# Nanobody substitutions against Klebsiella 3-ketoacyl-ACP reductase

Target sequence: MNGLLNGKRIVVTGAARGLGYHFAEACAAQGATVVMCDILQGELAESAHRLRQKGYQVESHAIDLASQASIEQVFSAIGAQGSIDGLVNNAAMATGVGGKNMIDYDPDLWDRVMTVNVKST

Starting nanobody, numbered sequentially along the chain: QVQLVESGGGLVQAGGSLRLSCAASRRTFSIIAMAWFRQAPGKEREFVAKIRWSGGSTTYGDSVKGRFTISRDNAEYLVYLQMDSLKPEDTAVYYCAAAVPRTILGFRIRIYYWGQGTQVTVSS

Co-folded model of the target and the binder:
Amino acid sequence: MNGLLNGKRIVVTGAARGLGYHFAEACAAQGATVVMCDILQGELAESAHRLRQKGYQVESHAIDLASQASIEQVFSAIGAQGSIDGLVNNAAMATGVGGKNMIDYDPDLWDRVMTVNVKST
Amino acid sequence: QVQLVESGGGLVQAGGSLRLSCAASRRTFSIIAMAWFRQAPGKEREFVAKIRWSGGSTTYGDSVKGRFTISRDNAEYLVYLQMDSLKPEDTAVYYCAAAVPRTILGFRIRIYYWGQGTQVTVSS
């Protein structure tokens, strides 16, 4: 179903490999610009390169989702380059550490994405 | 596609009140949350308030806490922003936003929809 996300800019966390990588590819195949985020800088760069070689529009940002400062800095940088039209929050499934699961409990990530989502004038 | 239409903006004197409304045009979509943002001339967009659709919990930006109240009508897919004790610094275009889950290719994406905005001007 090509084009379901045409013109949209979708952030995918945990995108360096596994399900997150496949989610990023699926979004790009539907016409999205995909912003791939992961803590694994090396693998992220390789995965982003692979998708670009397929002709997809891909941005990448290393992020530490356990760090509030990292989240704020990275999402502010993402928002400065254009609107954030959607979020696939895949990364938190892997961590379950520190009494919070990012997928199960992080309303703050969702809120922070909305607060930094700058709509172009 | 979800369309959001804001209304209730206008000119008001400092210390006054306004109530903004936002209506979602397609009621068959689930909504995770609805929110208000604002953008003053020359400034970046600022978070104002959010209400989660399930449970009704609310969150406010620091600059409006205690003065603004967000509420919802679940059955009519409406969200309101009651703005009290208005200040000239509240002058901005106010945008409604909605987070909607979509299933695409077997996985869920949270899609953000934005209204076109309504002007609020607070005179001194």

All structures and binding changes here came from a computational model, and none was measured.

## R110P + Y112F

R110P + Y112F came out far behind the starting design in the prediction. These CDR3 residues had made backbone hydrogen bonds to the target, R110 with L87 and Y112 with D85, but the variant could not be placed reliably. Proline lacks the backbone NH that such pairing often needs, making it the likelier culprit, although the substitutions were not separated.

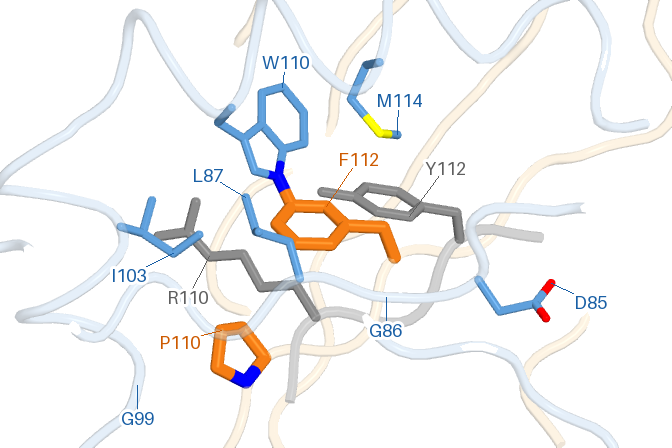
R110P + Y112F near target D85, L87 and W110, with old side chains gray, new ones orange and target residues blue. Dashes in these pictures mark polar contacts in a single prediction; the text counts only contacts that most of the models share.

## A99G + I104D

With A99G + I104D, the nanobody was more likely to bind, by the model. In CDR3, A99 had rested against target W110 and I104 against target L4 and L5, whereas the replacements only grazed W110 and L4, respectively. Binder R102 picked up target L4, and binder L105 lost target A26. These mostly lighter contacts did not explain the gain. Both substitutions entered the working design.

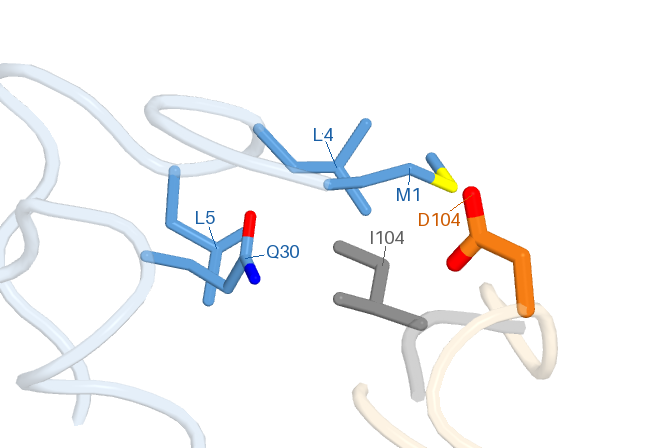
I104D beside target M1, L4, L5 and Q30.

## W53F + S54E

W53F + S54E left predicted binding about level with the working design. Neither CDR2 position touched the target consistently before or after, which may explain the tolerance. Elsewhere, binder R102 reached target L5 and binder R108 formed a salt bridge with target D104, to no net benefit. The pair was not kept.

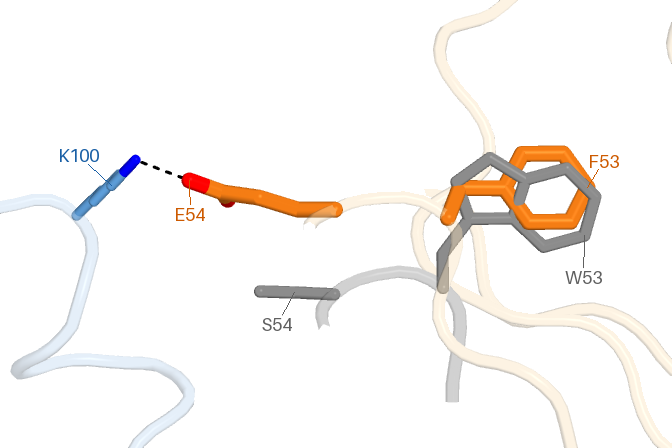
W53F + S54E with target K100.

## M34F + F107Y

M34F + F107Y was predicted to diminish binding sharply. M34, in CDR1, had only brushed target W110, while F107, in CDR3, had sat against target F23, A26, C27 and V88. The variant had no dependable pose. A tyrosine hydroxyl may have suited that nonpolar patch poorly, but residue 34 usually points into a nanobody's core, where a bulky ring could also have caused trouble.

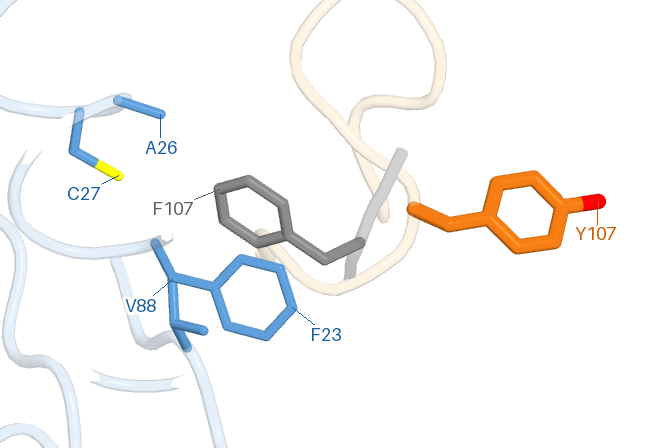
F107Y with target F23, A26, C27 and V88.

## G99V + F107N

The prediction put G99V + F107N far behind. Valine restored contact between binder position 99 and target W110, but N107 had no lasting hold on the patch that phenylalanine had covered. Binder R108 and I109 picked up target F23 and C27, respectively, while several other CDR3 contacts disappeared. Small, polar asparagine was probably a poor cover for a hydrophobic surface, though valine may have contributed.

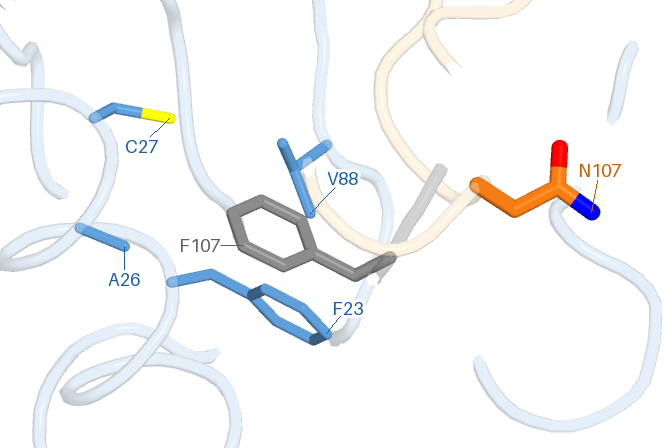
G99V + F107N, showing position 107 with target F23, A26, C27 and V88.

## D104R + F107E

By the model, D104R + F107E was much less likely to bind, and no trustworthy pose emerged. Binder D104 had only skimmed target L4, so the more substantial contacts at stake belonged to F107. Burying glutamate's charge against the hydrophobic patch would be costly, although the charge reversal at binder position 104 could not be cleared of blame.

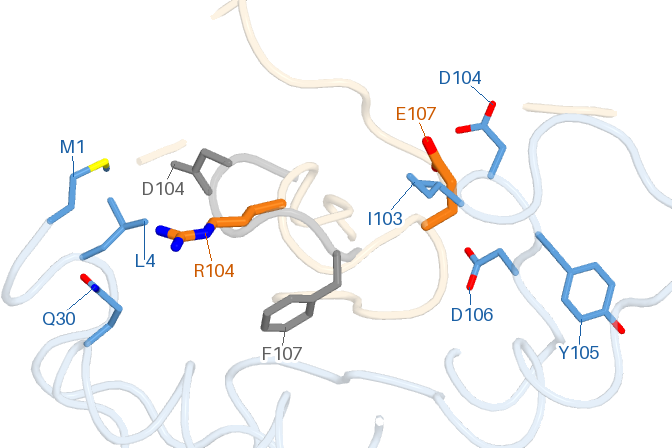
D104R + F107E laid onto the earlier pose, with target L4, Q30, I103 and D104.

## T103S + I109F

T103S + I109F fell far behind in the prediction. Within CDR3, T103 had lightly touched target I103, and I109 had nestled against target I10 and V88, both in strands. The model could not settle on a pose for the variant. Serine removed only a methyl group, so a rigid ring crowding the space at position 109 seemed the more plausible cause.

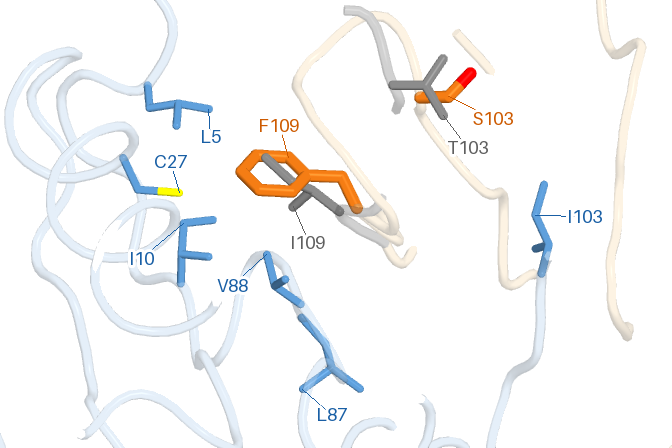
T103S + I109F with target L5, I10, V88 and I103.

## S54E + P101L

S54E + P101L was predicted to boost binding. Neither CDR2 position 54 nor CDR3 position 101 made a stable target contact on either side of the change, and binder R102 and R110 lost their contacts with target L4 and W110, respectively. The contacts therefore offered no explanation. S54E had earlier been neutral alongside W53F, hinting that removing proline's constraint on the loop mattered. Both substitutions joined the working design.

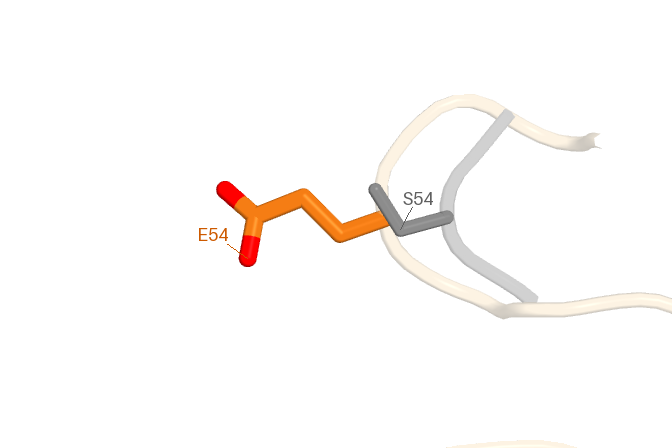
S54E, with no target residue close enough to be drawn.

## F107M + R110I

F107M + R110I came out ahead in the prediction. Methionine kept binder position 107 against target F23, A26 and C27, giving up V88. Isoleucine preserved the backbone hydrogen bond to target L87 while shedding arginine's contact with target D106, and framework W114 gained target V118.

Flexible methionine could plausibly mold to the nonpolar patch, and beta-branched isoleucine favors the extended backbone used in strand pairing. Neither could be credited alone, and both were carried into the working design.

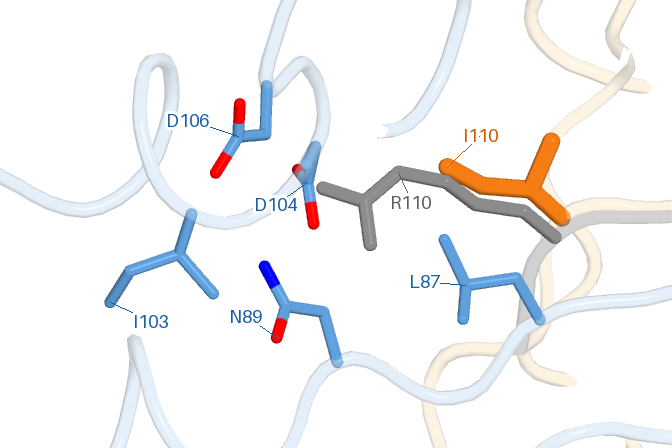
R110I with target L87, N89, D104 and D106.

## L101I + Y112T

Predicted binding dropped steeply with L101I + Y112T. In the working design, L101 now leaned on target D104, a contact isoleucine did not hold. Y112 had spread across target G86, L87, W110, V113 and M114, and threonine kept only M114 as a packing partner. It retained the backbone bond to target D85 and hydrogen-bonded to target W110, but the pose shifted and binder W114 lost target V118. A new hydrogen bond apparently could not make up for the lost packing.

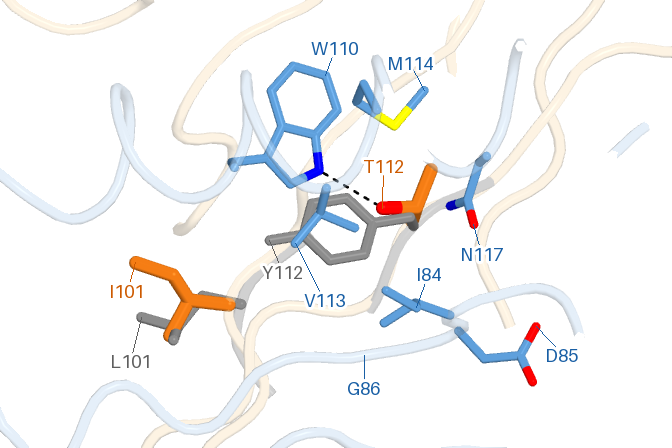
L101I + Y112T with target D85, G86, W110, V113 and M114.

## G55E + G56D

G55E + G56D made binding less likely, by the model. Neither CDR2 glycine had engaged the target steadily, and afterward E55 merely brushed target Y105 while D56 remained free. The contacts did little to explain the decline. Glycines often permit tight turns, so replacing them may have strained the loop, and the new acids beside binder E54 may have repelled one another.

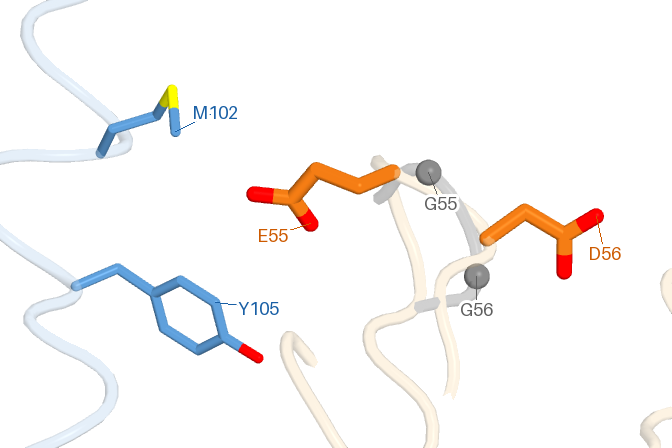
G55E + G56D near target M102 and Y105.

## G99L + L101G

In the prediction, G99L + L101G trailed the working design by a wide margin. Leucine at binder position 99 pressed against target W110 and M114, where glycine had just grazed W110, while G101 lost the contact with target D104. As in the variant carrying G99V, added bulk at 99 accompanied a loss. Crowding there or a looser loop at 101 could have been responsible.

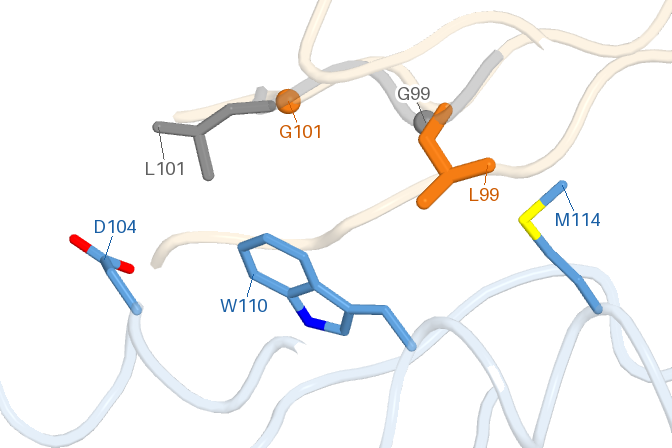
G99L + L101G with target D104, W110 and M114.

## E54S + Y112F

E54S + Y112F was predicted to diminish binding. Serine gave up the faint contact that binder E54 by then made with target N101. F112 kept tyrosine's backbone bond and all its packing partners, adding packing against target I84 and D85, although binder M107 lost target A26.

Phenylalanine could thus occupy this site in the model, strengthening the suspicion of proline in R110P + Y112F. Whether the present decline came from losing the hydroxyl or the glutamate remained open.

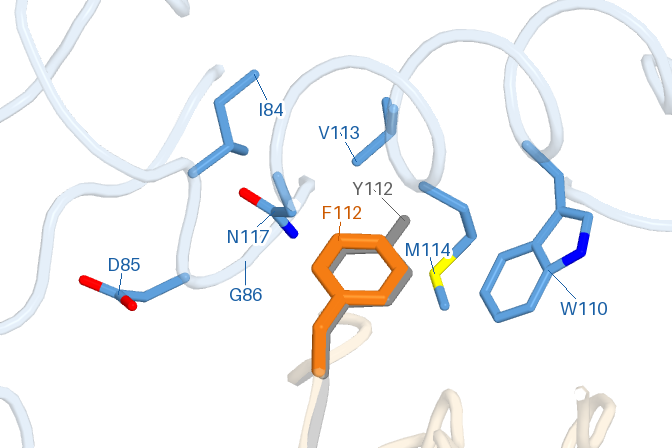
Y112F with target I84, D85, G86, W110, V113 and M114.

## K50W + Y112Q

The model rated K50W + Y112Q far less likely to bind and found no reliable pose. K50, in CDR2, had formed a salt bridge with target D111, hydrogen-bonded to target Y105 and lain against target W110. Tryptophan could not supply that charge, and glutamine lacked the broad aromatic face of binder Y112. Either loss might have been enough.

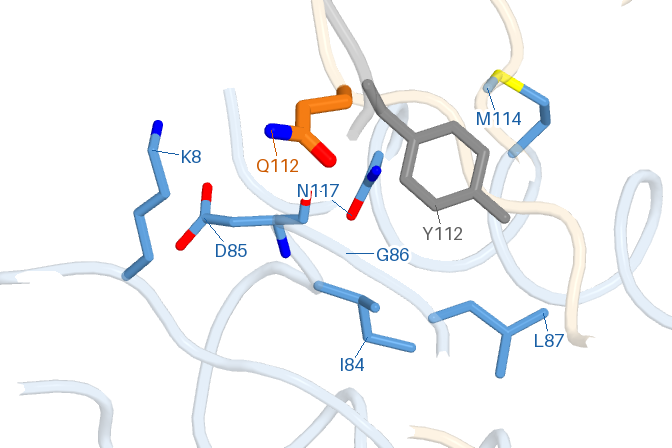
Y112Q laid onto the earlier pose, with target D85, G86, L87 and M114.

## L101F + I111V

L101F + I111V landed far behind in the prediction. F101 still met target D104, and binder R108 added packing there. In CDR3, I111 had lightly touched target L5, K8, I10, D85 and G86, whereas the shorter valine reached only D85 and G86. Those faint contacts explained so large a drop poorly, and the ring at 101 may also have disturbed the loop.

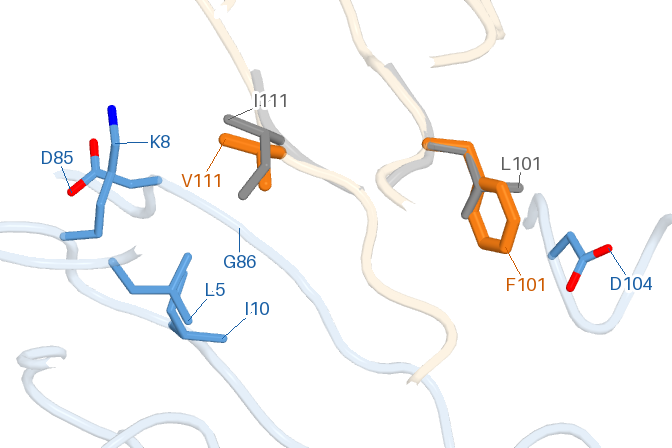
L101F + I111V with target L5, K8, I10, D85, G86 and D104.

## E54D + Y112I

A large loss of predicted binding followed E54D + Y112I. The shorter D54 no longer reached target N101. I112 maintained the backbone bond to target D85 and lay against target D85, V113 and M114, but lost G86, L87 and W110. Binder W114 also left target V118. As with threonine, a branched side chain seemed unable to span the surface that a ring covered.

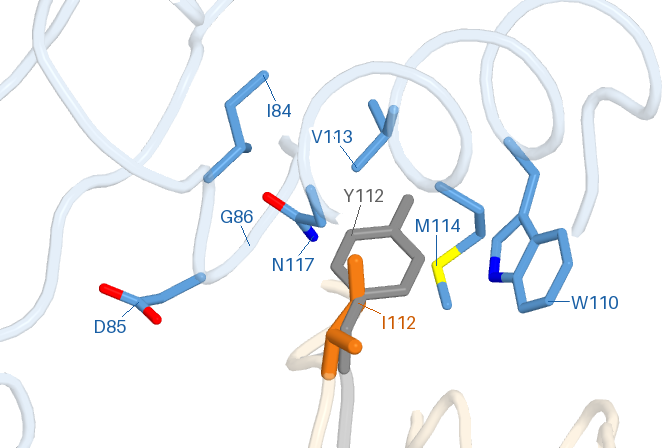
Y112I with target D85, G86, W110, V113 and M114.

## G106S + R108K

G106S + R108K was much less likely to bind, according to the model. In CDR3, S106 skimmed target F23 just as glycine had. R108's salt bridge with target D104 disappeared, with lysine instead brushing target L87 and V88, while binder A35 gained target W110. Keeping the positive charge did not keep the bridge, perhaps because arginine's reach and shape were needed. Serine might also have restricted the loop.

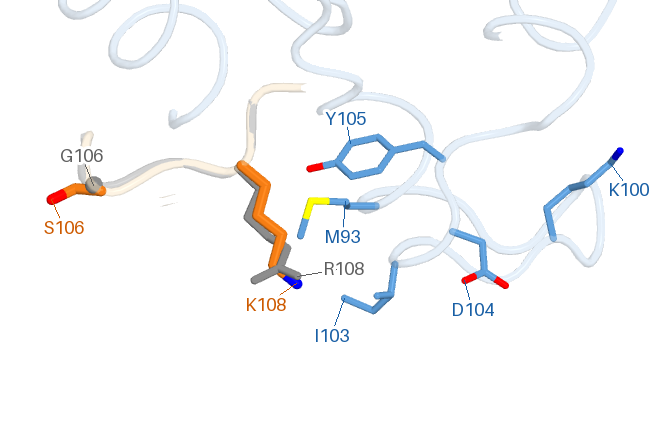
G106S + R108K with target M93, K100, I103 and D104.

## L105M + I110L

L105M + I110L was predicted to weaken binding greatly. In CDR3, M105 retained leucine's contacts with target L4 and L5 and added Q30. L110 kept the backbone bond to target L87 and gained target W110, while binder W114 lost target V118. The contacts did not account well for such a drop, though leucine may have supported the extended backbone less well than isoleucine.

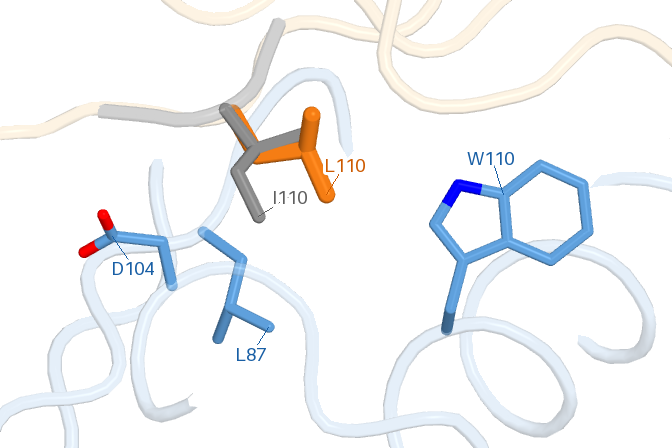
I110L with target L87, D104 and W110.

## The resulting design

The best design carried S54E + A99G + P101L + I104D + F107M + R110I. It came out far ahead of the starting nanobody in the prediction, with a confidently modelled interface.

Final sequence: QVQLVESGGGLVQAGGSLRLSCAASRRTFSIIAMAWFRQAPGKEREFVAKIRWEGGSTTYGDSVKGRFTISRDNAEYLVYLQMDSLKPEDTAVYYCAAGVLRTDLGMRIIIYYWGQGTQVTVSS

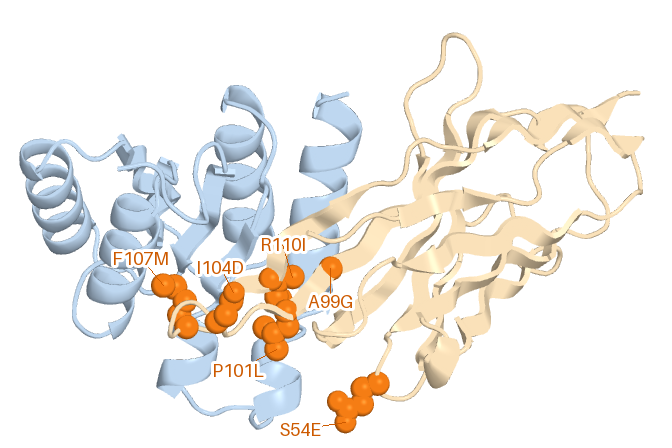
The whole final complex, with the target pale blue, the binder pale orange and side chains that differ from the start as orange spheres.

## What this target wants from a binder

The predictions favored a CDR3 that paired its backbone with the target, through binder 110 to target L87 and binder 112 to target D85. Isoleucine suited 110, and tyrosine at 112 covered the surface around target W110, V113 and M114. They also favored nonpolar side chains nearby: methionine or phenylalanine at binder 107 against target F23, A26 and C27, isoleucine at 109 against target V88, and leucine at 105 against target L4 and L5.

Binder K50 and R108 supplied modelled salt bridges to target D111 and D104, respectively. Around them, binder I32 and R52 met target Y105, binder A33 met target W110, and framework F37, R45 and W114 covered the target's M114 to T121 stretch.

The predictions leaned toward glycine at binder 55, 56, 99 and 106, leucine at 101 and isoleucine at 111. They disfavored polar or charged residues at 107, nonaromatic residues at 112, proline or leucine at 110, a ring at 109 and replacement of either salt-bridging residue. Because every variant carried paired substitutions, these preferences remained inferences about individual positions.